# Mutating a nanobody against a DUF2922 protein

The target is a DUF2922 domain-containing protein from Bacilli.

Target sequence: MTSVLEMKFEAANGKILTLSLNDPKPNLTSTDVSNAMQMIINQDVFHLDGAPLAGVKQARLIDKTITDIL

Starting nanobody, numbered sequentially: QVQLQESGGGLVQAGGSLRLSCAASGRTSSVSFMGWFRQAPGKEREFVATIRWSNGNTYYTDSVKGRFTISRDNAKNTVYLQMNSLKPDDTAVYYCAAIRLLTLFTPPDEKRYYWGQGTQVTVSS

Computed backbone of the complex, before any changes:
């Protein structure tokens, strides 16, 4: 089983940045993810067309299980 | 519920200056950014400038850097846009915008963006 944490941010100009983290720490809570996303916004290291990240849009944990049939 | 009131638009000759103001009222404690967008006829609304309210950092689209300056008065919840060296291409309706801090715990029906009514800026050649 593999997991991806997908985090969507909205920049101040309305554009969306998606960051993905492969195989995130197990047992992440909504609070853990929210705090991490806010930390990323506050670090001010991502800009889209001159606009900073301004808020959290969405986060989801995507689990994938691959079963070989053959 | 954030209300935004813009002022300061008008007609100006190319090379001139204007100063826009936008005052926020209502539930302003959660506003994380205030700034300006503009929309010329037949074009999409575009980002111009914004201030991060927590630290006062300013951000500009490339076409206005060095000509426009965004500033604030924290006590009045007011943002200003000083527009210098105006060009005909700056002609647009200028909208004040406020962006609320929304987290994953914010009720789903809370608005993220609030907009003013717009103020016309016309730059004659």
């Amino acid at each position: 089983m593999t997991s991806v944490l997908e985090m969507k941010f909205e920049a101040a100009n309305g554009k969306i940045l998606t960051l993905s983290l492969n195989d995130p720490k197990p047992n992440l809570t909504s609070t853990d993810v929210s705090n991490a996303m806010q930390m990323i916004i506050n670090q001010d290291v991502f800009h889209l067309d001159g606009a900073p990240l301004a808020g959290v849009k969405q986060a989801r944990l995507i689990d994938k299980t691959i079963t070989d049939i053959l | 519920q954030v209300q935004l009131q813009e002022s300061g638009g008008g007609l100006v000759q190319a090379g001139g200056s204007l100063r826009l103001s936008c005052a926020a009222s209502g539930r302003t404690s959660s506003v994380s950014f205030m700034g300006w967008f503009r929309q010329a006829p037949g074009k999409e609304r575009e980002f111009v400038a914004t201030i991060r309210w927590s630290n006062g950092n300013t951000y500009y689209t490339d076409s206005v850097k060095g000509r426009f300056t965004i500033s604030r008065d924290n006590a009045k919840n007011t943002v200003y846009l000083q527009m210098n060296s105006l060009k005909p291409d700056d002609t647009a309706v200028y909208y004040c915008a406020a962006i609320r801090l929304l987290t994953l715990f914010t009720p789903p029906d809370e608005k993220r963006y609030y907009w003013g009514q717009g103020t016309q800026v016309t730059v004659s050649s």

All structures and effects on binding described here are computed, not measured.

## 1. What do Y59N and L104F do?

Together, Y59N and L104F are predicted to be deleterious. In the parent, CDR2's Y59 hydrogen-bonds to target D44 and lies against H47 and P52, while CDR3's L104 meets target S34 and V56. The variant cannot be placed reliably, so neither mutation can be singled out.

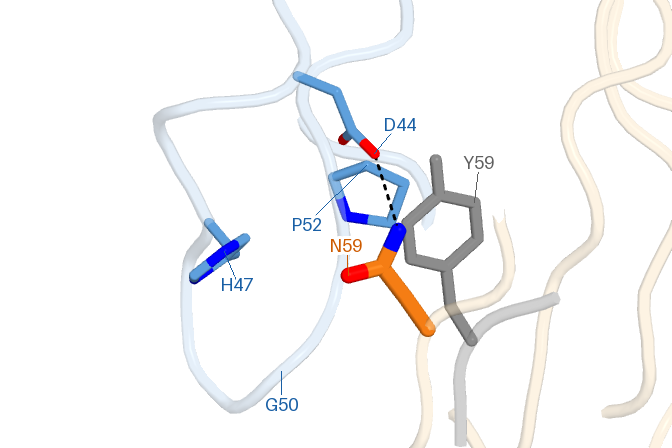
Y59N beside target D44, H47, G50 and P52, with the old side chain gray, the new one orange and the target blue. In every panel, a dashed line is a polar contact in that particular model; only those that persist from model to model count as bonds in the text.

## 2. How do T50M, R52H and Y113K fare?

The calculation disfavors T50M with R52H and Y113K. The parent's T50 rests on target P52, R52 forms a salt bridge with D44, and Y113 hydrogen-bonds to E10. Histidine is shorter than arginine and mostly uncharged, which may cost the bridge, but the new pose is uncertain.

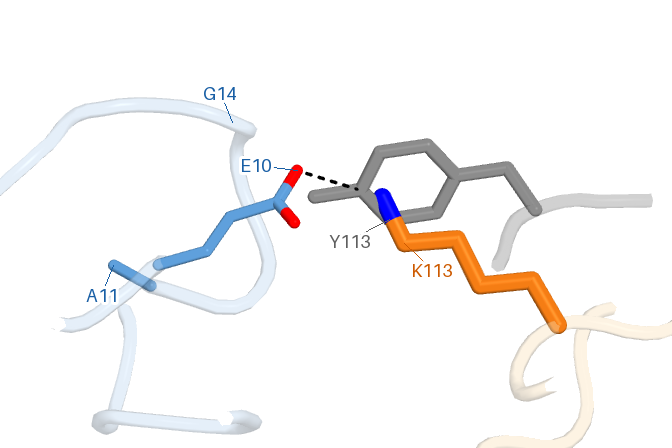
Y113K with target E10, A11 and G14.

## 3. What about F33Y with R112L?

F33Y plus R112L gives a predicted loss, with no dependable pose. F33 in CDR1 covers target P52, L53 and A54, a nonpolar patch that may not welcome a hydroxyl. R112 in CDR3 pairs with target E10 and hydrogen-bonds to the V56 backbone, and leucine can do neither.

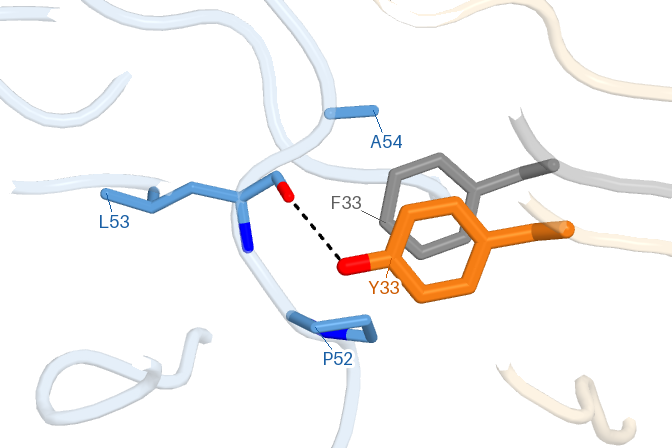
F33Y with target P52, L53 and A54.

## 4. What happens with L104V and F105N?

L104V and F105N are predicted to be neutral, and the parent stays. L104's contacts with target S34 and V56 give way to valine's light touch on T31 and S34. F105 lies along target S30, T31 and S34, whereas asparagine only grazes S30. Those parental contacts apparently contribute little.

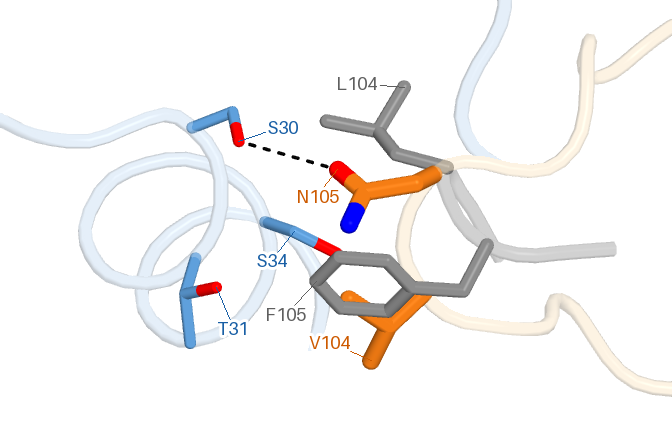
L104V and F105N with target S30, T31 and S34, the old binder overlaid on the new pose.

## 5. How does CDR2 take T50Y and Y59W?

T50Y with Y59W brings a large predicted loss. Both enlarge binder side chains that already touch target P52, and tryptophan lacks the tyrosine hydroxyl available to D44. Crowding is plausible, though the pose is too uncertain to show it.

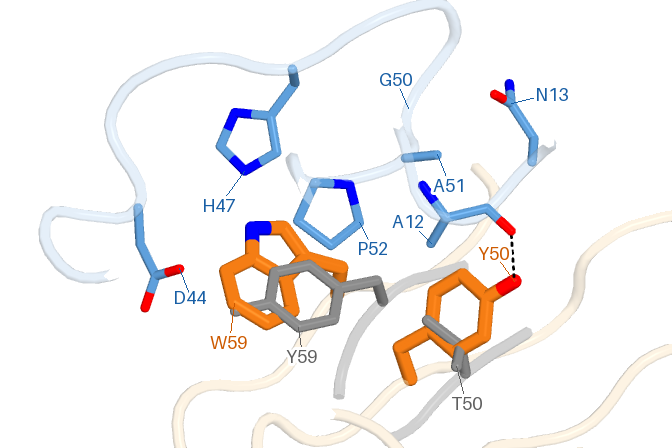
Y59W and T50Y with target A12, N13, D44, H47, G50, A51 and P52.

## 6. What follows from R52I and R112Q?

R52I and R112Q are strongly disfavored by the calculation, and no clear pose emerges. Both arginines form salt bridges in the parent, with target D44 and E10 respectively. Neutral replacements remove both, the likely reason for the loss.

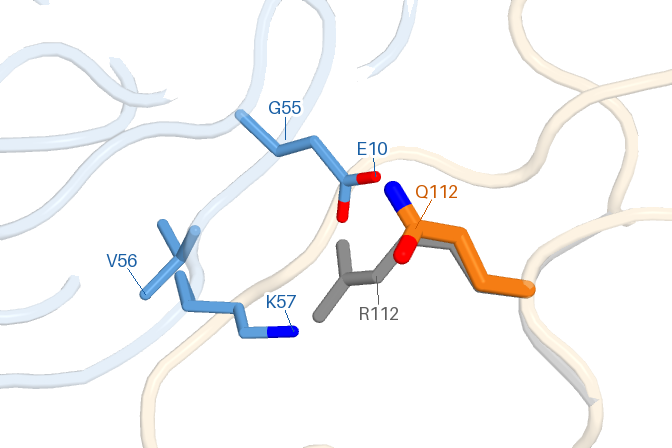
R112Q with target E10, G55, V56 and K57, the variant overlaid on the parent's pose.

## 7. What do L102V and R112K do in CDR3?

L102V with R112K is predicted to be beneficial and becomes the new parent. Lysine keeps the salt bridge to target E10 but gives up arginine's hydrogen bond to the V56 backbone. V102, where leucine only brushed V56, now bonds to it backbone to backbone. Binder L104 also gains target V33, M37 and A59.

Valine favors extended backbones, which may help CDR3 pair with this target strand, though the two mutations cannot be separated.

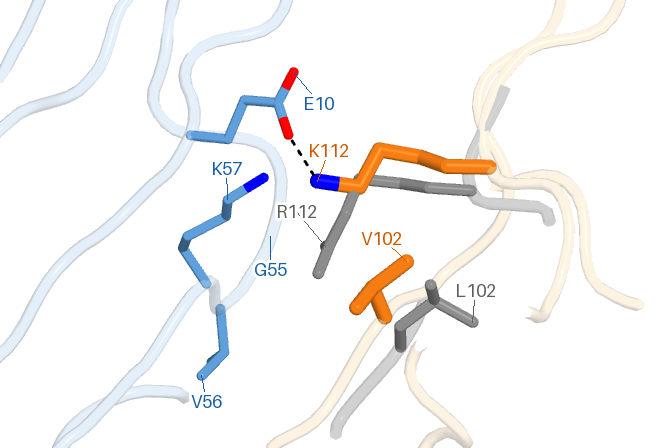
R112K and L102V with target E10, G55, V56 and K57.

## 8. How do S32F, F33L and Y59S combine?

S32F, F33L and Y59S give a predicted gain, and all are carried forward. In CDR1, S32 hardly reaches target A54, but phenylalanine sits against both A54 and I41. The smaller L33 keeps target P52 and releases A54. S59 trades tyrosine's contacts for a hydrogen bond to target H47.

Binder R52 gains a bond to the target's N42 backbone and framework F47 reaches G50, while contacts from binder F37, T50 and I99 fade. Covering nonpolar I41 may help, but the credit belongs to the set.

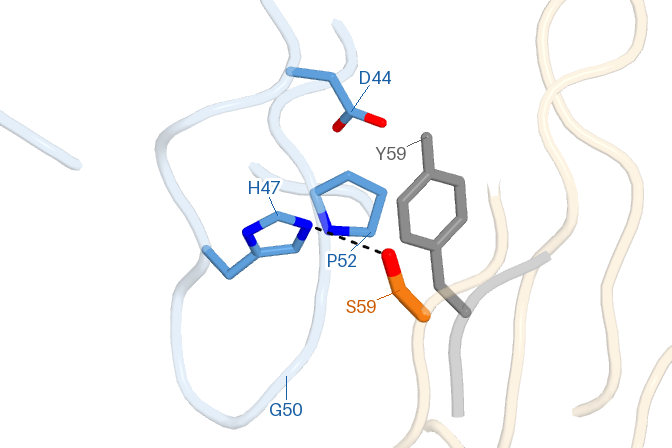
Y59S with target D44, H47, G50 and P52.

## 9. What comes of S59T and L104N?

S59T with L104N is predicted to be strongly deleterious, leaving the pose unresolved. Threonine retains a hydroxyl but adds a methyl where serine bonds to target H47. Asparagine puts a polar amide where leucine meets target V56, plausibly a poor match.

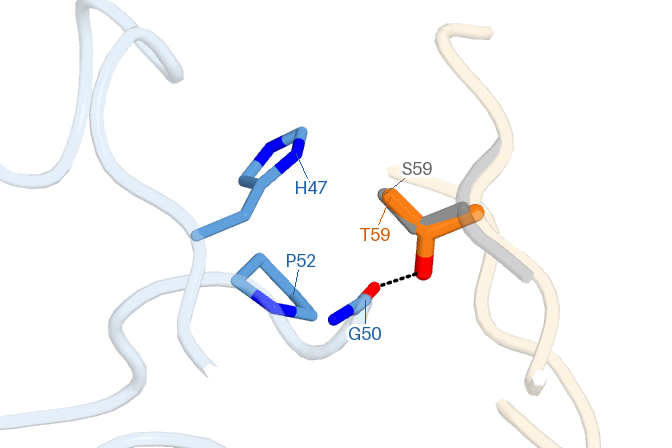
S59T with target H47, G50 and P52.

## 10. How do N57D and Y113W fare?

N57D and Y113W produce a large predicted loss. N57 in CDR2 hydrogen-bonds to target D44, so aspartate brings two negative charges together and probably causes repulsion. W113 touches target A12 but lacks tyrosine's bond to its backbone. Despite new contacts elsewhere, backbone bonds from binder R52 to N42 and from V102 to A54 also disappear.

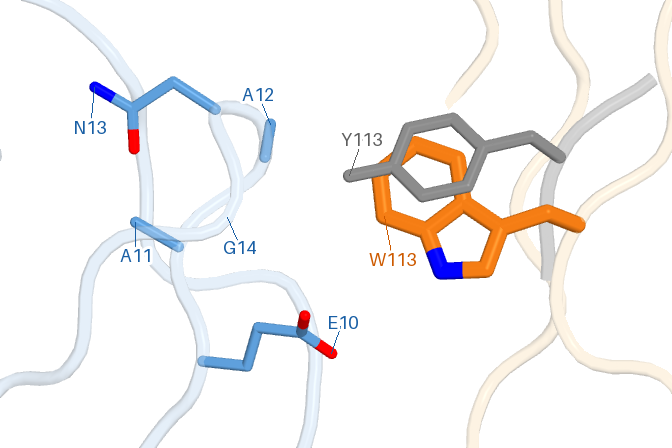
Y113W with target E10, A11, A12, N13 and G14.

## 11. And N57H with K112Y?

The calculation strongly disfavors N57H with K112Y. Histidine still hydrogen-bonds to target D44, but tyrosine replaces the salt bridge to E10 with a plain hydrogen bond. Binder V102 also loses its backbone bond to A54. The missing charge seems the likelier cause.

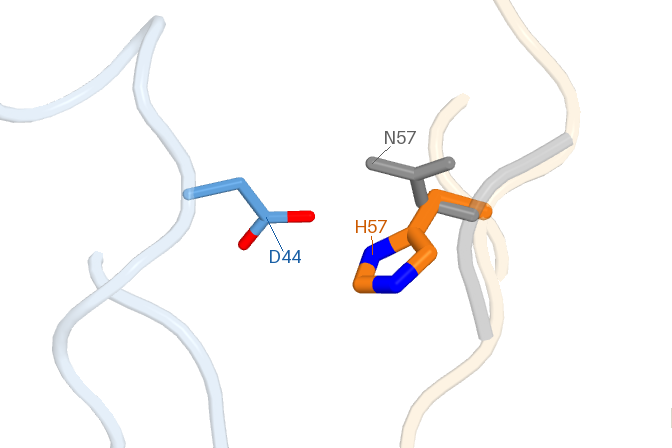
N57H with target D44.

## 12. What do I99L and L104Y change?

I99L plus L104Y is a large predicted loss. In CDR3, L99 contacts target A54 more fully than isoleucine does, but Y104 leaves V56 and only skims S30 and S34. Binder L33 loses P52, L101 loses I41, and V102 loses its bond to A54. New contacts from binder F37, F47 and T50 apparently fail to offset this shift.

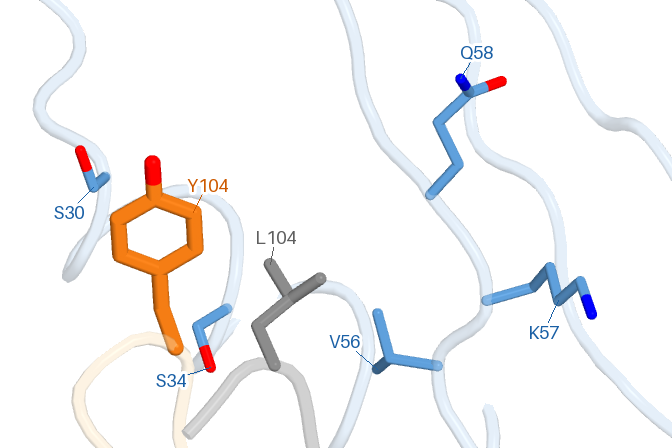
L104Y with target S30, S34, V56, K57 and Q58.

## 13. What is the effect of L33P and V102I?

L33P with V102I is predicted to be highly deleterious, with no trustworthy pose. L33 rests on target P52, and proline may distort CDR1. V102 pairs with the backbone of target A54 and V56. Isoleucine could in principle do likewise, so its role is unclear.

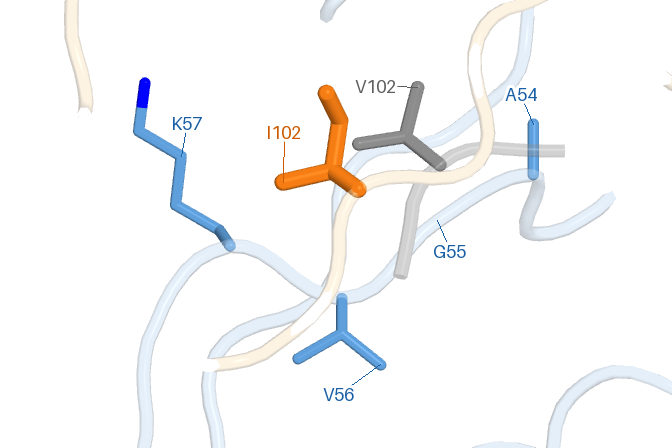
V102I with target A54, G55, V56 and K57.

## 14. What about leucine at 50 and 59?

T50L and S59L are heavily disfavored by the calculation, which cannot settle on a pose. T50 sits just within reach of target A12 and P52, and S59 bonds to H47. Leucine adds bulk at both positions and cannot supply that hydrogen bond, either of which might explain the result.

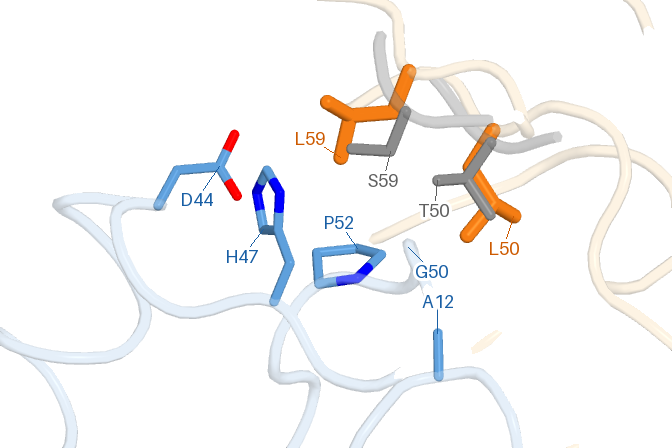
S59L and T50L with target A12, D44, H47, G50 and P52.

## 15. How do L33I and L101F fare?

L33I with L101F gives a large predicted loss. Position 33 moves from target P52 to A54, while position 101 in CDR3 abandons I41 and A54 for Q38. Backbone bonds from binder R52 to N42 and from V102 to A54 vanish. Shape seems to matter here, since both replacements are still hydrophobic.

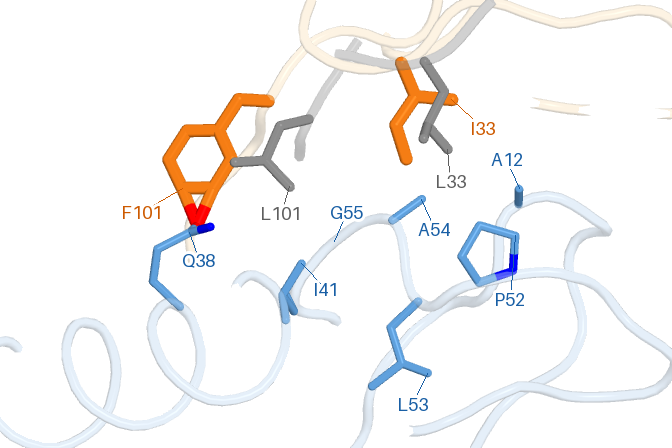
L101F and L33I with target A12, Q38, I41, P52, L53, A54 and G55.

## 16. What do S59T and R100H do?

S59T and R100H are predicted to be deleterious. Threonine still touches target H47 but hydrogen-bonds to the G50 backbone instead, and binder N57 loses its bond to D44. Position 100 in CDR3 only grazes target A54 either way, so the contacts point tentatively to CDR2.

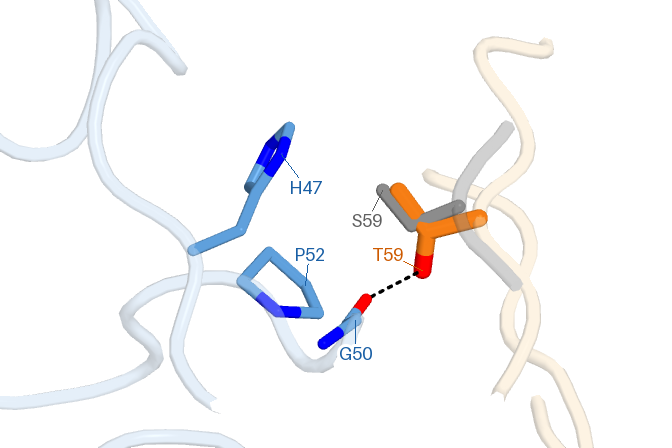
S59T with target H47, G50 and P52.

## 17. What happens when L104V joins K112Y?

L104V with K112Y is strongly disfavored by the calculation, and its pose is unreliable. Valine shortens the side chain that meets target V56, and tyrosine removes the charge facing E10. L104V was tolerated in variant 4, albeit on another parent, so suspicion falls more on K112Y.

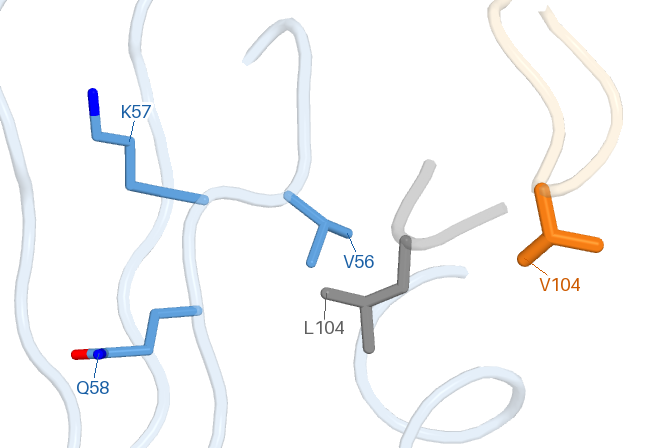
L104V with target V56, K57 and Q58, the variant overlaid on the parent's pose.

## 18. What about L104F with F105N?

L104F with F105N is predicted to be beneficial, and both are kept. Where leucine meets only target V56, phenylalanine spans S34 and M37 on the helix and V56 and Q58 on the strand. N105 makes no lasting contact, but F105 was only brushing S34. Binder Y113 also settles against target A12.

The broader reach of F104 may explain the gain. Yet L104F was part of a predicted loss in variant 1, so its value could depend on the accompanying mutations.

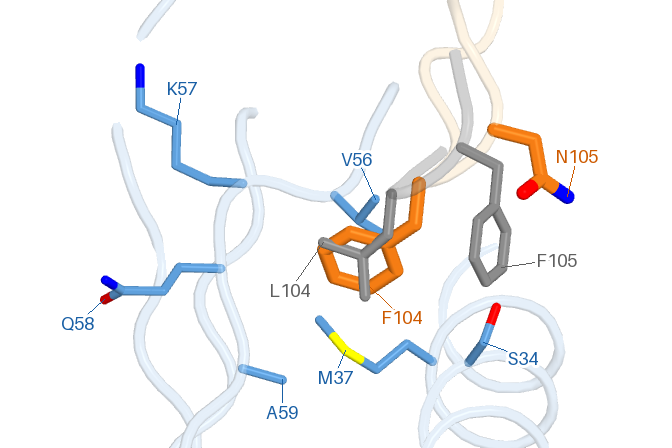
L104F and F105N with target S34, M37, V56, K57, Q58 and A59.

## What does this target want from a binder?

Variant 18 is the best design overall, carrying S32F, F33L, Y59S, L102V, L104F, F105N and R112K. It is a large predicted gain over the start, with moderate confidence in the modelled interface.

Final sequence: QVQLQESGGGLVQAGGSLRLSCAASGRTSSVFLMGWFRQAPGKEREFVATIRWSNGNTSYTDSVKGRFTISRDNAKNTVYLQMNSLKPDDTAVYYCAAIRLVTFNTPPDEKKYYWGQGTQVTVSS

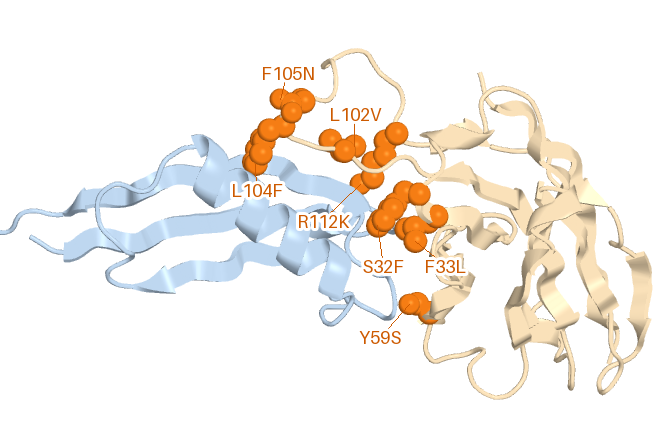
The whole final complex, with the target pale blue, the binder pale orange and side chains that differ from the start as orange spheres.

Mutations always came in groups, so individual preferences are inferences. The predictions favor a nonpolar core: binder F32 and L101 against target I41 and A54, L33 on P52, and F104 between the M37 helix and V56 strand. V102 pairs with that strand's backbone, and framework F47 covers target N13, G50 and A51. Position 105 appears not to need a ring.

Around this core, they favor a positive charge at binder 112 facing target E10, and Y113 bonding to the A12 backbone. In CDR2, they favor R52 near target I41, N42 and D44, a neutral donor such as N57 for D44, and serine at 59 for H47.

They disfavor variants that remove the charge at binder 52 or 112, put an acid beside target D44, enlarge binder 50 or 101, or place asparagine or tyrosine at 104. Extra contacts do not appear to compensate when CDR3 loses its backbone bond to target A54.